Our target is a ubiquinone-binding protein from Alphaproteobacteria: MPRIRVSETLPFSAMQIYDLVIDVEKYPQFLPWCVKARAWDQQPGQFLAELTVSFKGLRESFQTLDVVVPGKKVEINLKSGPFQYLVSTWIFTENNGTTSVDFFIDFKFDSRMKEMIMGPVFSQVSKQMIGAFRKRAQALYGQGGR

Our starting binder is an antibody Fv: VH: EVKLEESGGGLVQPGGSMKLSCAASGFSKNDNQRDWVRQSPEKGLEWVAEIESKDPDDAIHYAESVKGRFTVSRDDSKSSVYLQMNSLRAEDTGIYYCSGLVFLYWGQGTLVTVSA VL: QVVLTQSPGIMSASPGEKVTITCSASSSVDFIYWFQQKPGTSPKLWIYSTSKLASGVPARFRGSGSGTSYSLTISRMEAEDAATYYCQQRLEDPPTFGGGTKLEIK

Predicted starting complex, target first:
Amino acid sequence: MPRIRVSETLPFSAMQIYDLVIDVEKYPQFLPWCVKARAWDQQPGQFLAELTVSFKGLRESFQTLDVVVPGKKVEINLKSGPFQYLVSTWIFTENNGTTSVDFFIDFKFDSRMKEMIMGPVFSQVSKQMIGAFRKRAQALYGQGGR
Amino acid sequence: EVKLEESGGGLVQPGGSMKLSCAASGFSKNDNQRDWVRQSPEKGLEWVAEIESKDPDDAIHYAESVKGRFTVSRDDSKSSVYLQMNSLRAEDTGIYYCSGLVFLYWGQGTLVTVSA
Amino acid sequence: QVVLTQSPGIMSASPGEKVTITCSASSSVDFIYWFQQKPGTSPKLWIYSTSKLASGVPARFRGSGSGTSYSLTISRMEAEDAATYYCQQRLEDPPTFGGGTKLEIK
Repeated sequence: MPRIRVSETLPFSAMQIYDLVIDVEKYPQFLPWCVKARAWDQQPGQFLAELTVSFKGLRESFQTLDVVVPGKKVEINLKSGPFQYLVSTWIFTENNGTTSVDFFIDFKFDSRMKEMIMGPVFSQVSKQMIGAFRKRAQALYGQGGR
Repeated sequence: EVKLEESGGGLVQPGGSMKLSCAASGFSKNDNQRDWVRQSPEKGLEWVAEIESKDPDDAIHYAESVKGRFTVSRDDSKSSVYLQMNSLRAEDTGIYYCSGLVFLYWGQGTLVTVSA
Repeated sequence: QVVLTQSPGIMSASPGEKVTITCSASSSVDFIYWFQQKPGTSPKLWIYSTSKLASGVPARFRGSGSGTSYSLTISRMEAEDAATYYCQQRLEDPPTFGGGTKLEIK
């Protein structure tokens, strides 16, 4: 039911931000809600990923098929997990040394109980997603183009 | 059926001690996050303490008003959480609820009266 | 910590009347939760994520708001709606509750 779309212009190249988004196994280093992440079965333009999220020690894991266009798009499609559905996209548009980042997610947990516990937190984290990657990019790349 | 049951309340003098229990039944193994919340006419509902699901260790948090005086513990073999209350004050009087899965489920509450 | 101020503290409504209860936060929060409590019982989650009804909650209830201003609305009061309603925030630690609104039937 939550459908979230956020956009922000970041002072980094599209490839710089794209590289952070697809480096899924690094997510636990900078996303506090993510306690485990792995990626496997890399093929041209796609890979499988699994994230384990934690809220107050309550853990949920889900798997996705990530379909990518380097520096332009990441599509995230649910393969398994506690969701009736989950779909998410990242779109990157570079203009004169900065990048417009558009993040979209639409999800629904598969039980009313999990929706009541985890839904609001997952929505809050999703709204802050671009900001989390901005902070990571600043730590790794500096002040972006400066 | 999911159920939380508190016990151990009663009358106690200021400066005294009391231990509350919260027994859980019907929860999945990993669904053992709990909160203690108390209620009084003067302050309404007031969060007291939390114990997170073990991951990998217990993380326990306290309200400033009870820090140093109250201690939360867990016994997984009994599916139970406890609230040890020491140095009790009149303002600790109230109904103490055990709540689970981030305030989704609540027990019936147990009355604690701190009075001389 | 975030202070939630509910208004009114107590009110009465006749059957069929529209009821609005407000919850004001001392700083911006993204979500508010509402609990219903009847005398002699524990609180029950009533509205979560600002506007979503918990299981079994009648459709005459509505939650709304954003930022620092939130409300619970009953479109047509019924006798069974008489209860105390509490708002709650969990964005900032510690979680905090409003002071409650006692709703009585006339």

The site has two parts. In one, strands carrying Phe55, Leu58 and Arg59 flank a short loop at Lys56 and Gly57. The other is helical and presents Met116, Ile117 and Pro120. Target residues go unprefixed, while H: and L: mark the antibody's heavy and light chains, each numbered sequentially. Every structure and every effect on binding here comes from computation, with nothing measured at the bench. Each design modifies the best so far, which we call the parent sequence.

We begin with H:valine 102 to tyrosine and L:alanine 54 to tyrosine. The valine rests against Phe55 and Lys56, and the alanine grazes Arg112 and Met116. Predicted affinity following these changes turns out far lower, so the parent sequence stands. No reliable pose emerges. Crowding by either new ring is a plausible cause.

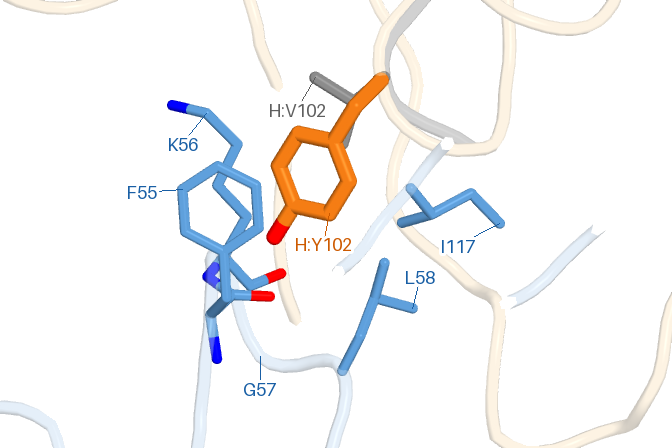
H:valine 102 (gray) to tyrosine (orange) is overlaid on the parent pose, with target residues including Phe55, Lys56 and Ile117 in blue. Throughout, dashed lines are the polar contacts of just the one model drawn; only those that persist from model to model count as bonds in the text.

Next come L:phenylalanine 31 to valine and L:arginine 90 to tryptophan. The phenylalanine lies against Pro120 and Gln124, while the arginine has no lasting contact. Owing to this pair, the modelled complex strengthens, and both changes enter the parent sequence. L:Val31 keeps Pro120, and L:Trp90 reaches Phe55, Ile117 and Val121. An indole bridging the hydrophobic faces of strand and helix is an appealing explanation, though we cannot separate its contribution from the valine's.

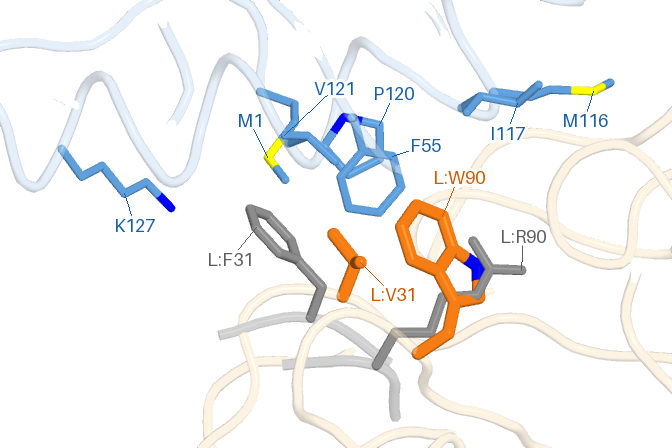
L:phenylalanine 31 to valine and L:arginine 90 to tryptophan appear with Phe55, Ile117, Pro120 and Val121.

Now take H:serine 53 to alanine with H:valine 102 to isoleucine. The serine touches Gly57 and hydrogen-bonds to Lys56, backbone to backbone; the valine now contacts Lys56 and Ile117. A note on this pair: predicted binding goes up, and we keep both. H:Ala53 preserves the backbone bond, which needs no hydroxyl, and adds Leu58. H:Ile102 meets Phe55, Lys56, Leu58 and Ile117, and L:Asp93 gains a salt bridge to Lys56. Together, the changes probably tighten the nonpolar fit around Leu58.

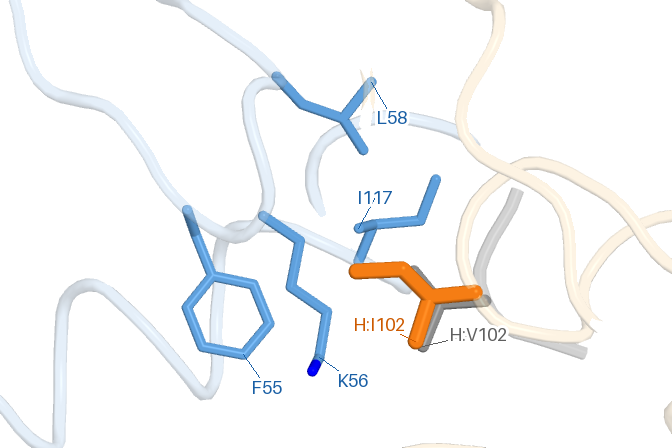
H:valine 102 to isoleucine is shown among Phe55, Lys56, Leu58 and Ile117.

Consider L:glutamate 92 to asparagine and L:aspartate 93 to tyrosine. The glutamate brushes Gln124, and the aspartate makes that salt bridge. Computed affinity after these changes turns out lower, so neither is kept. L:Asn92 still brushes Gln124, but L:Tyr93 finds no stable partner. Losing negative charge beside Lys56 is the likely cost.

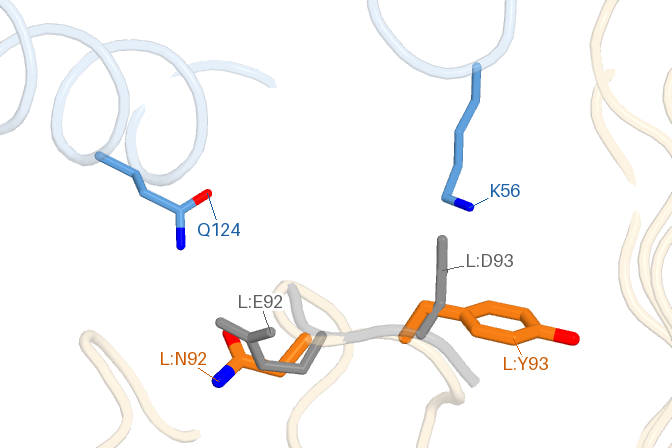
L:glutamate 92 to asparagine and L:aspartate 93 to tyrosine are drawn with Lys56 and Gln124.

Another design pairs L:tyrosine 48 to aspartate with L:leucine 91 to isoleucine. The tyrosine, a framework residue, leans on Glu115 and Met116; the leucine meets Pro120, Val121 and Gln124. Owing to these changes, the predicted complex weakens greatly, and we discard them. The pose is uncertain. Aspartate might repel Glu115 and uncover Met116, but isoleucine's different branching could also matter.

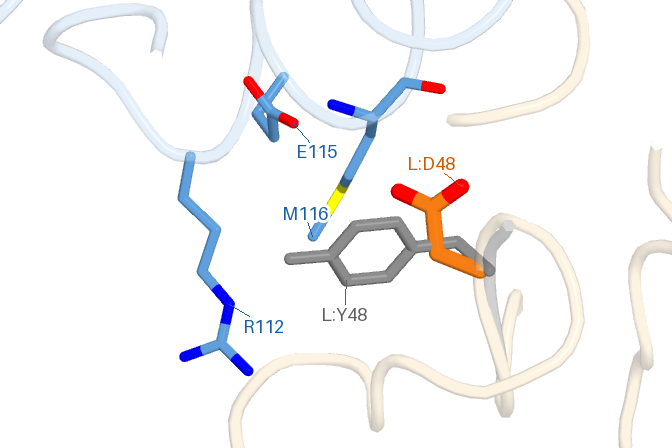
L:tyrosine 48 to aspartate is overlaid on the parent pose beside Arg112, Glu115 and Met116.

We turn to H:glutamate 50 to lysine and L:leucine 53 to tyrosine. The glutamate forms a salt bridge with Lys56, and the leucine's backbone hydrogen-bonds to Arg112. Note the result: expected binding goes down sharply, and the parent sequence stays. L:Tyr53 retains the backbone bond, but H:Lys50 loses steady contact, and H:Ala53 loses its bond to Lys56. Repulsion between the lysines probably unsettles this loop.

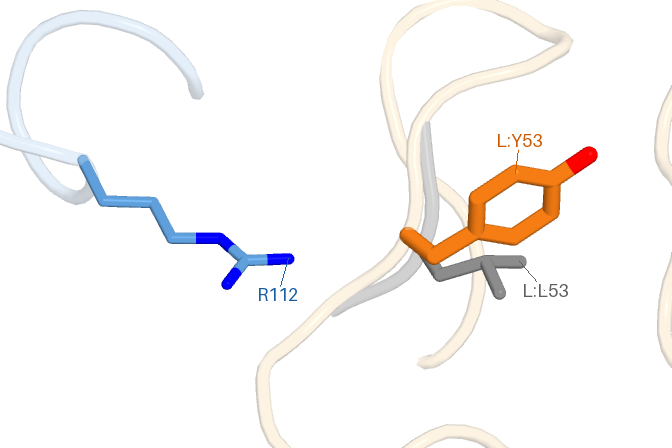
L:leucine 53 to tyrosine is shown beside Arg112.

What about H:leucine 101 to glutamate with L:tyrosine 48 to arginine? The leucine sits against Leu58, the tyrosine against Glu115 and Met116. Predicted affinity following this pair turns out much lower, and we drop it. There is no trustworthy pose to inspect, but each change puts a charge against a nonpolar side chain, where shedding water could be costly.

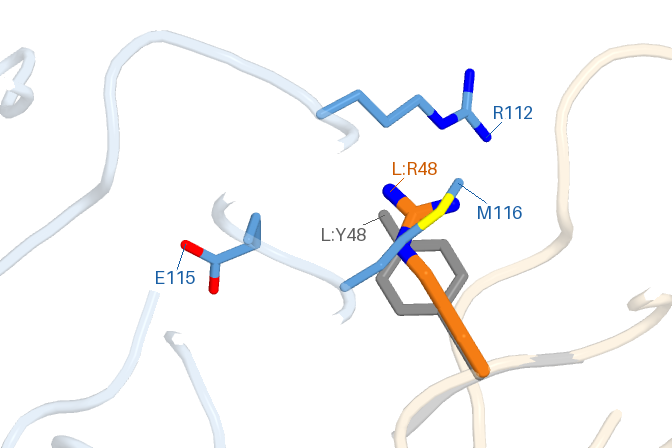
L:tyrosine 48 to arginine is overlaid on the parent pose near Arg112, Glu115 and Met116.

Here is a single change, H:tyrosine 105 to aspartate, in the third heavy-chain loop. The tyrosine only skims Met113. Owing to this change, the modelled complex weakens, so tyrosine stays. H:Asp105 holds no steady contact, and interactions around Lys56 and Gly57 rearrange, with H:Ala53 losing its backbone bond. So light a touch hardly explains the result; the ring may help support its own loop.

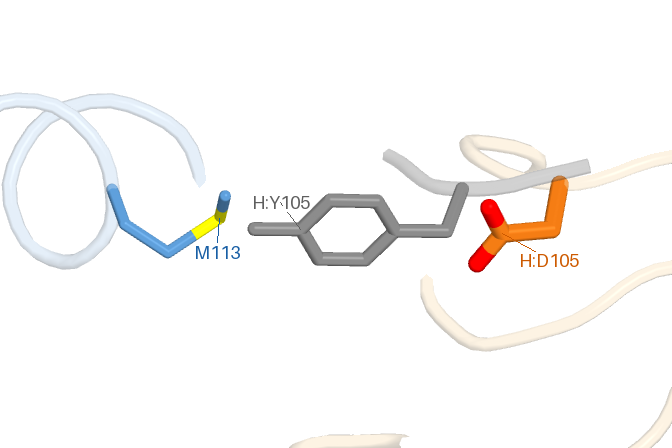
H:tyrosine 105 to aspartate appears next to Met113.

Now we try H:alanine 53 to arginine. The alanine nestles against Gly57 and Leu58 while bonding to the backbone of Lys56. On this change, predicted binding goes down steeply, and we retain alanine. No dependable pose results. Since serine and alanine both fit, this close backbone approach probably leaves too little room for arginine, whose charge may also be unwelcome near Lys56.

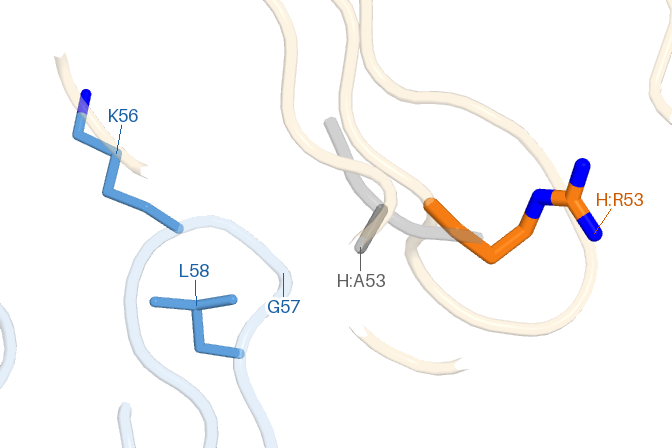
H:alanine 53 to arginine is drawn with Lys56, Gly57 and Leu58.

We move to H:asparagine 30 to leucine, combined with L:tyrosine 48 to arginine. The asparagine just reaches Leu58, and the tyrosine covers Glu115 and Met116. Computed affinity following the pair turns out far lower, so both are set aside. H:Leu30 remains a glancing contact. L:Arg48 keeps Met116 but loses Glu115, despite their opposite charges, and the bond from L:Leu53 to Arg112 disappears. That suggests the ring helps seat the helix, though its replacement again has a companion change.

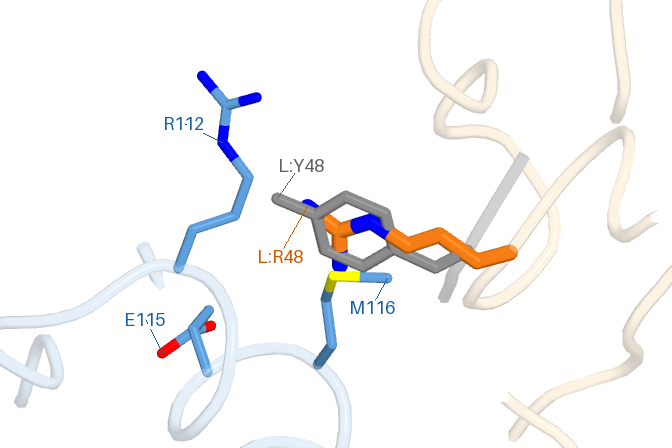
L:tyrosine 48 to arginine is shown with Arg112, Glu115 and Met116.

Take two neighbors together, H:leucine 101 to glutamine and H:isoleucine 102 to glycine. Both original residues touch Leu58, and the isoleucine also meets Phe55, Lys56 and Ile117. With these changes, the complex is predicted to weaken severely, and neither goes forward. The pose is unresolved, but lost hydrophobic surface and a floppier loop are reasonable suspects.

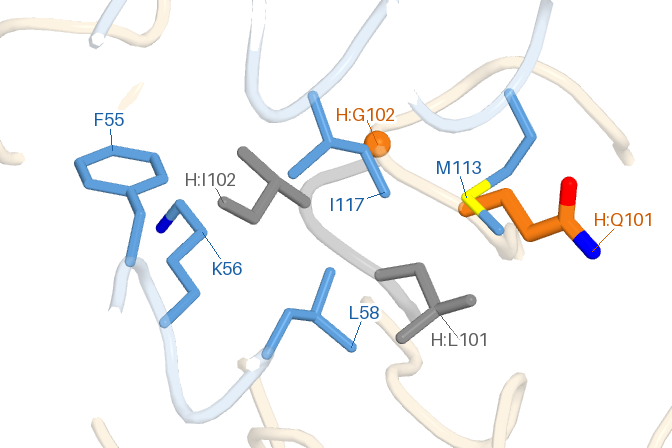
H:leucine 101 to glutamine and H:isoleucine 102 to glycine are overlaid on the parent pose near Phe55, Leu58 and Ile117.

Then comes H:isoleucine 102 to alanine alone, starting from those same contacts. A note on this design: modelled binding goes down, so isoleucine remains. H:Ala102 makes no persistent contact, L:Trp90 loses Ile117, and L:Asp93 loses its salt bridge. Although H:Leu101 picks up Ile117, a methyl group seems too short to fill the space between strand and helix.

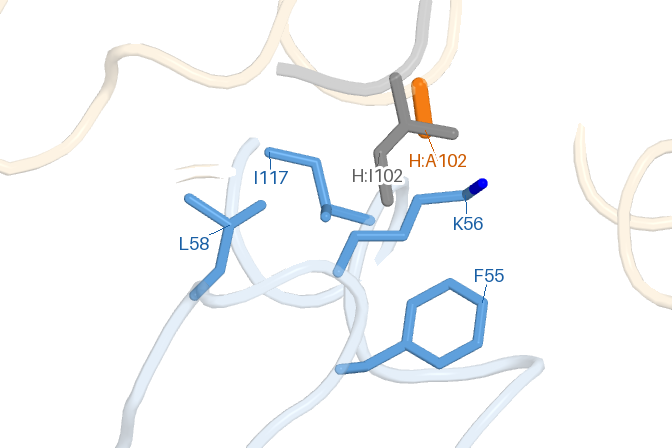
H:isoleucine 102 to alanine appears among Phe55, Lys56, Leu58 and Ile117.

In the first light-chain loop, we have L:tyrosine 33 to arginine. The tyrosine hydrogen-bonds to the backbone of Met116. Predicted affinity following this change turns out higher, and arginine joins the parent sequence. L:Arg33 keeps that bond, while L:Trp90 adds Pro120. A flexible donor may let the helix settle against the tryptophan, though such similar contacts explain the gain only partly.

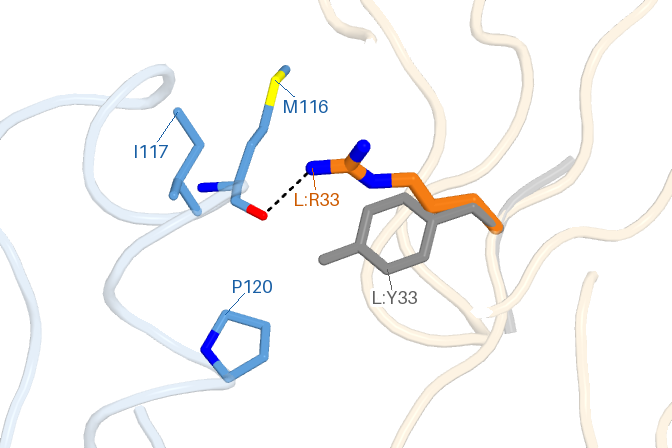
L:tyrosine 33 to arginine is drawn with Met116, Ile117 and Pro120.

Back on the heavy chain, consider H:leucine 104 to aspartate. The leucine presses against Met116 and Ile117. Owing to this change, the computed complex weakens greatly, and we keep leucine. No convincing pose is found. Presumably a short, charged side chain cannot cover this greasy patch and resists burial.

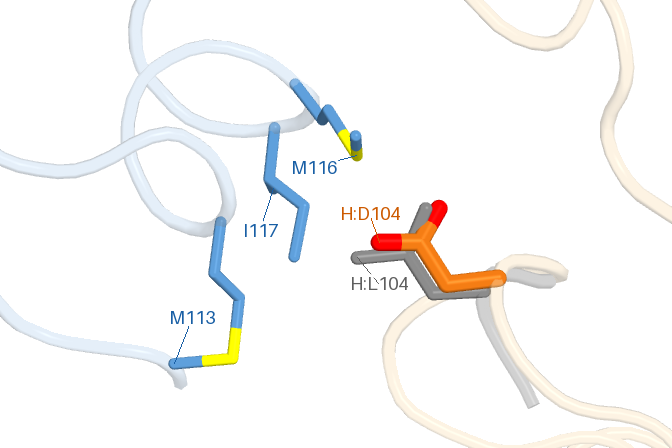
H:leucine 104 to aspartate is overlaid on the parent pose beside Met113, Met116 and Ile117.

The best design overall carries H:Ala53, H:Ile102, L:Val31, L:Arg33 and L:Trp90. It is predicted to bind far better than the start, with a confidently modelled interface.

Here is its sequence: VH: EVKLEESGGGLVQPGGSMKLSCAASGFSKNDNQRDWVRQSPEKGLEWVAEIEAKDPDDAIHYAESVKGRFTVSRDDSKSSVYLQMNSLRAEDTGIYYCSGLIFLYWGQGTLVTVSA VL: QVVLTQSPGIMSASPGEKVTITCSASSSVDVIRWFQQKPGTSPKLWIYSTSKLASGVPARFRGSGSGTSYSLTISRMEAEDAATYYCQQWLEDPPTFGGGTKLEIK

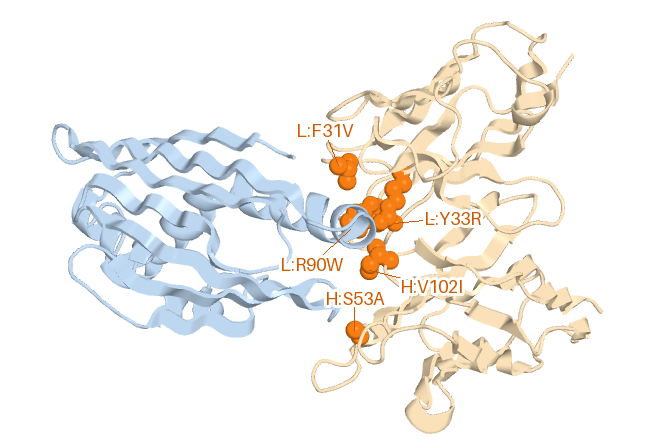
The whole final complex shows the target in pale blue, the binder in pale orange, and side chains that differ from the start as orange spheres.

So what does this target want? The predictions favor a hydrophobic center spanning strand and helix. H:Ile102 and L:Trp90 share Phe55 and Ile117, with H:Leu101 on Leu58 and H:Leu104 on Met116 and Ile117. At H:102, a substantial aliphatic side chain looks best, since alanine falls short and tyrosine may be too large.

Around Lys56, they favor acids at H:50 and L:93, and a small residue at H:53 that lets the backbones meet. Along the helix, they favor arginine as the donor at L:33, with tyrosines retained at L:48 and H:105. The evidence is most direct for H:53, H:102, H:104, H:105 and L:33, each changed alone; the rest comes from paired changes.

To preserve predicted binding, avoid removing or reversing the negative charge beside Lys56, crowding its loop, hollowing out the hydrophobic center, or placing acids against Met116 and Ile117.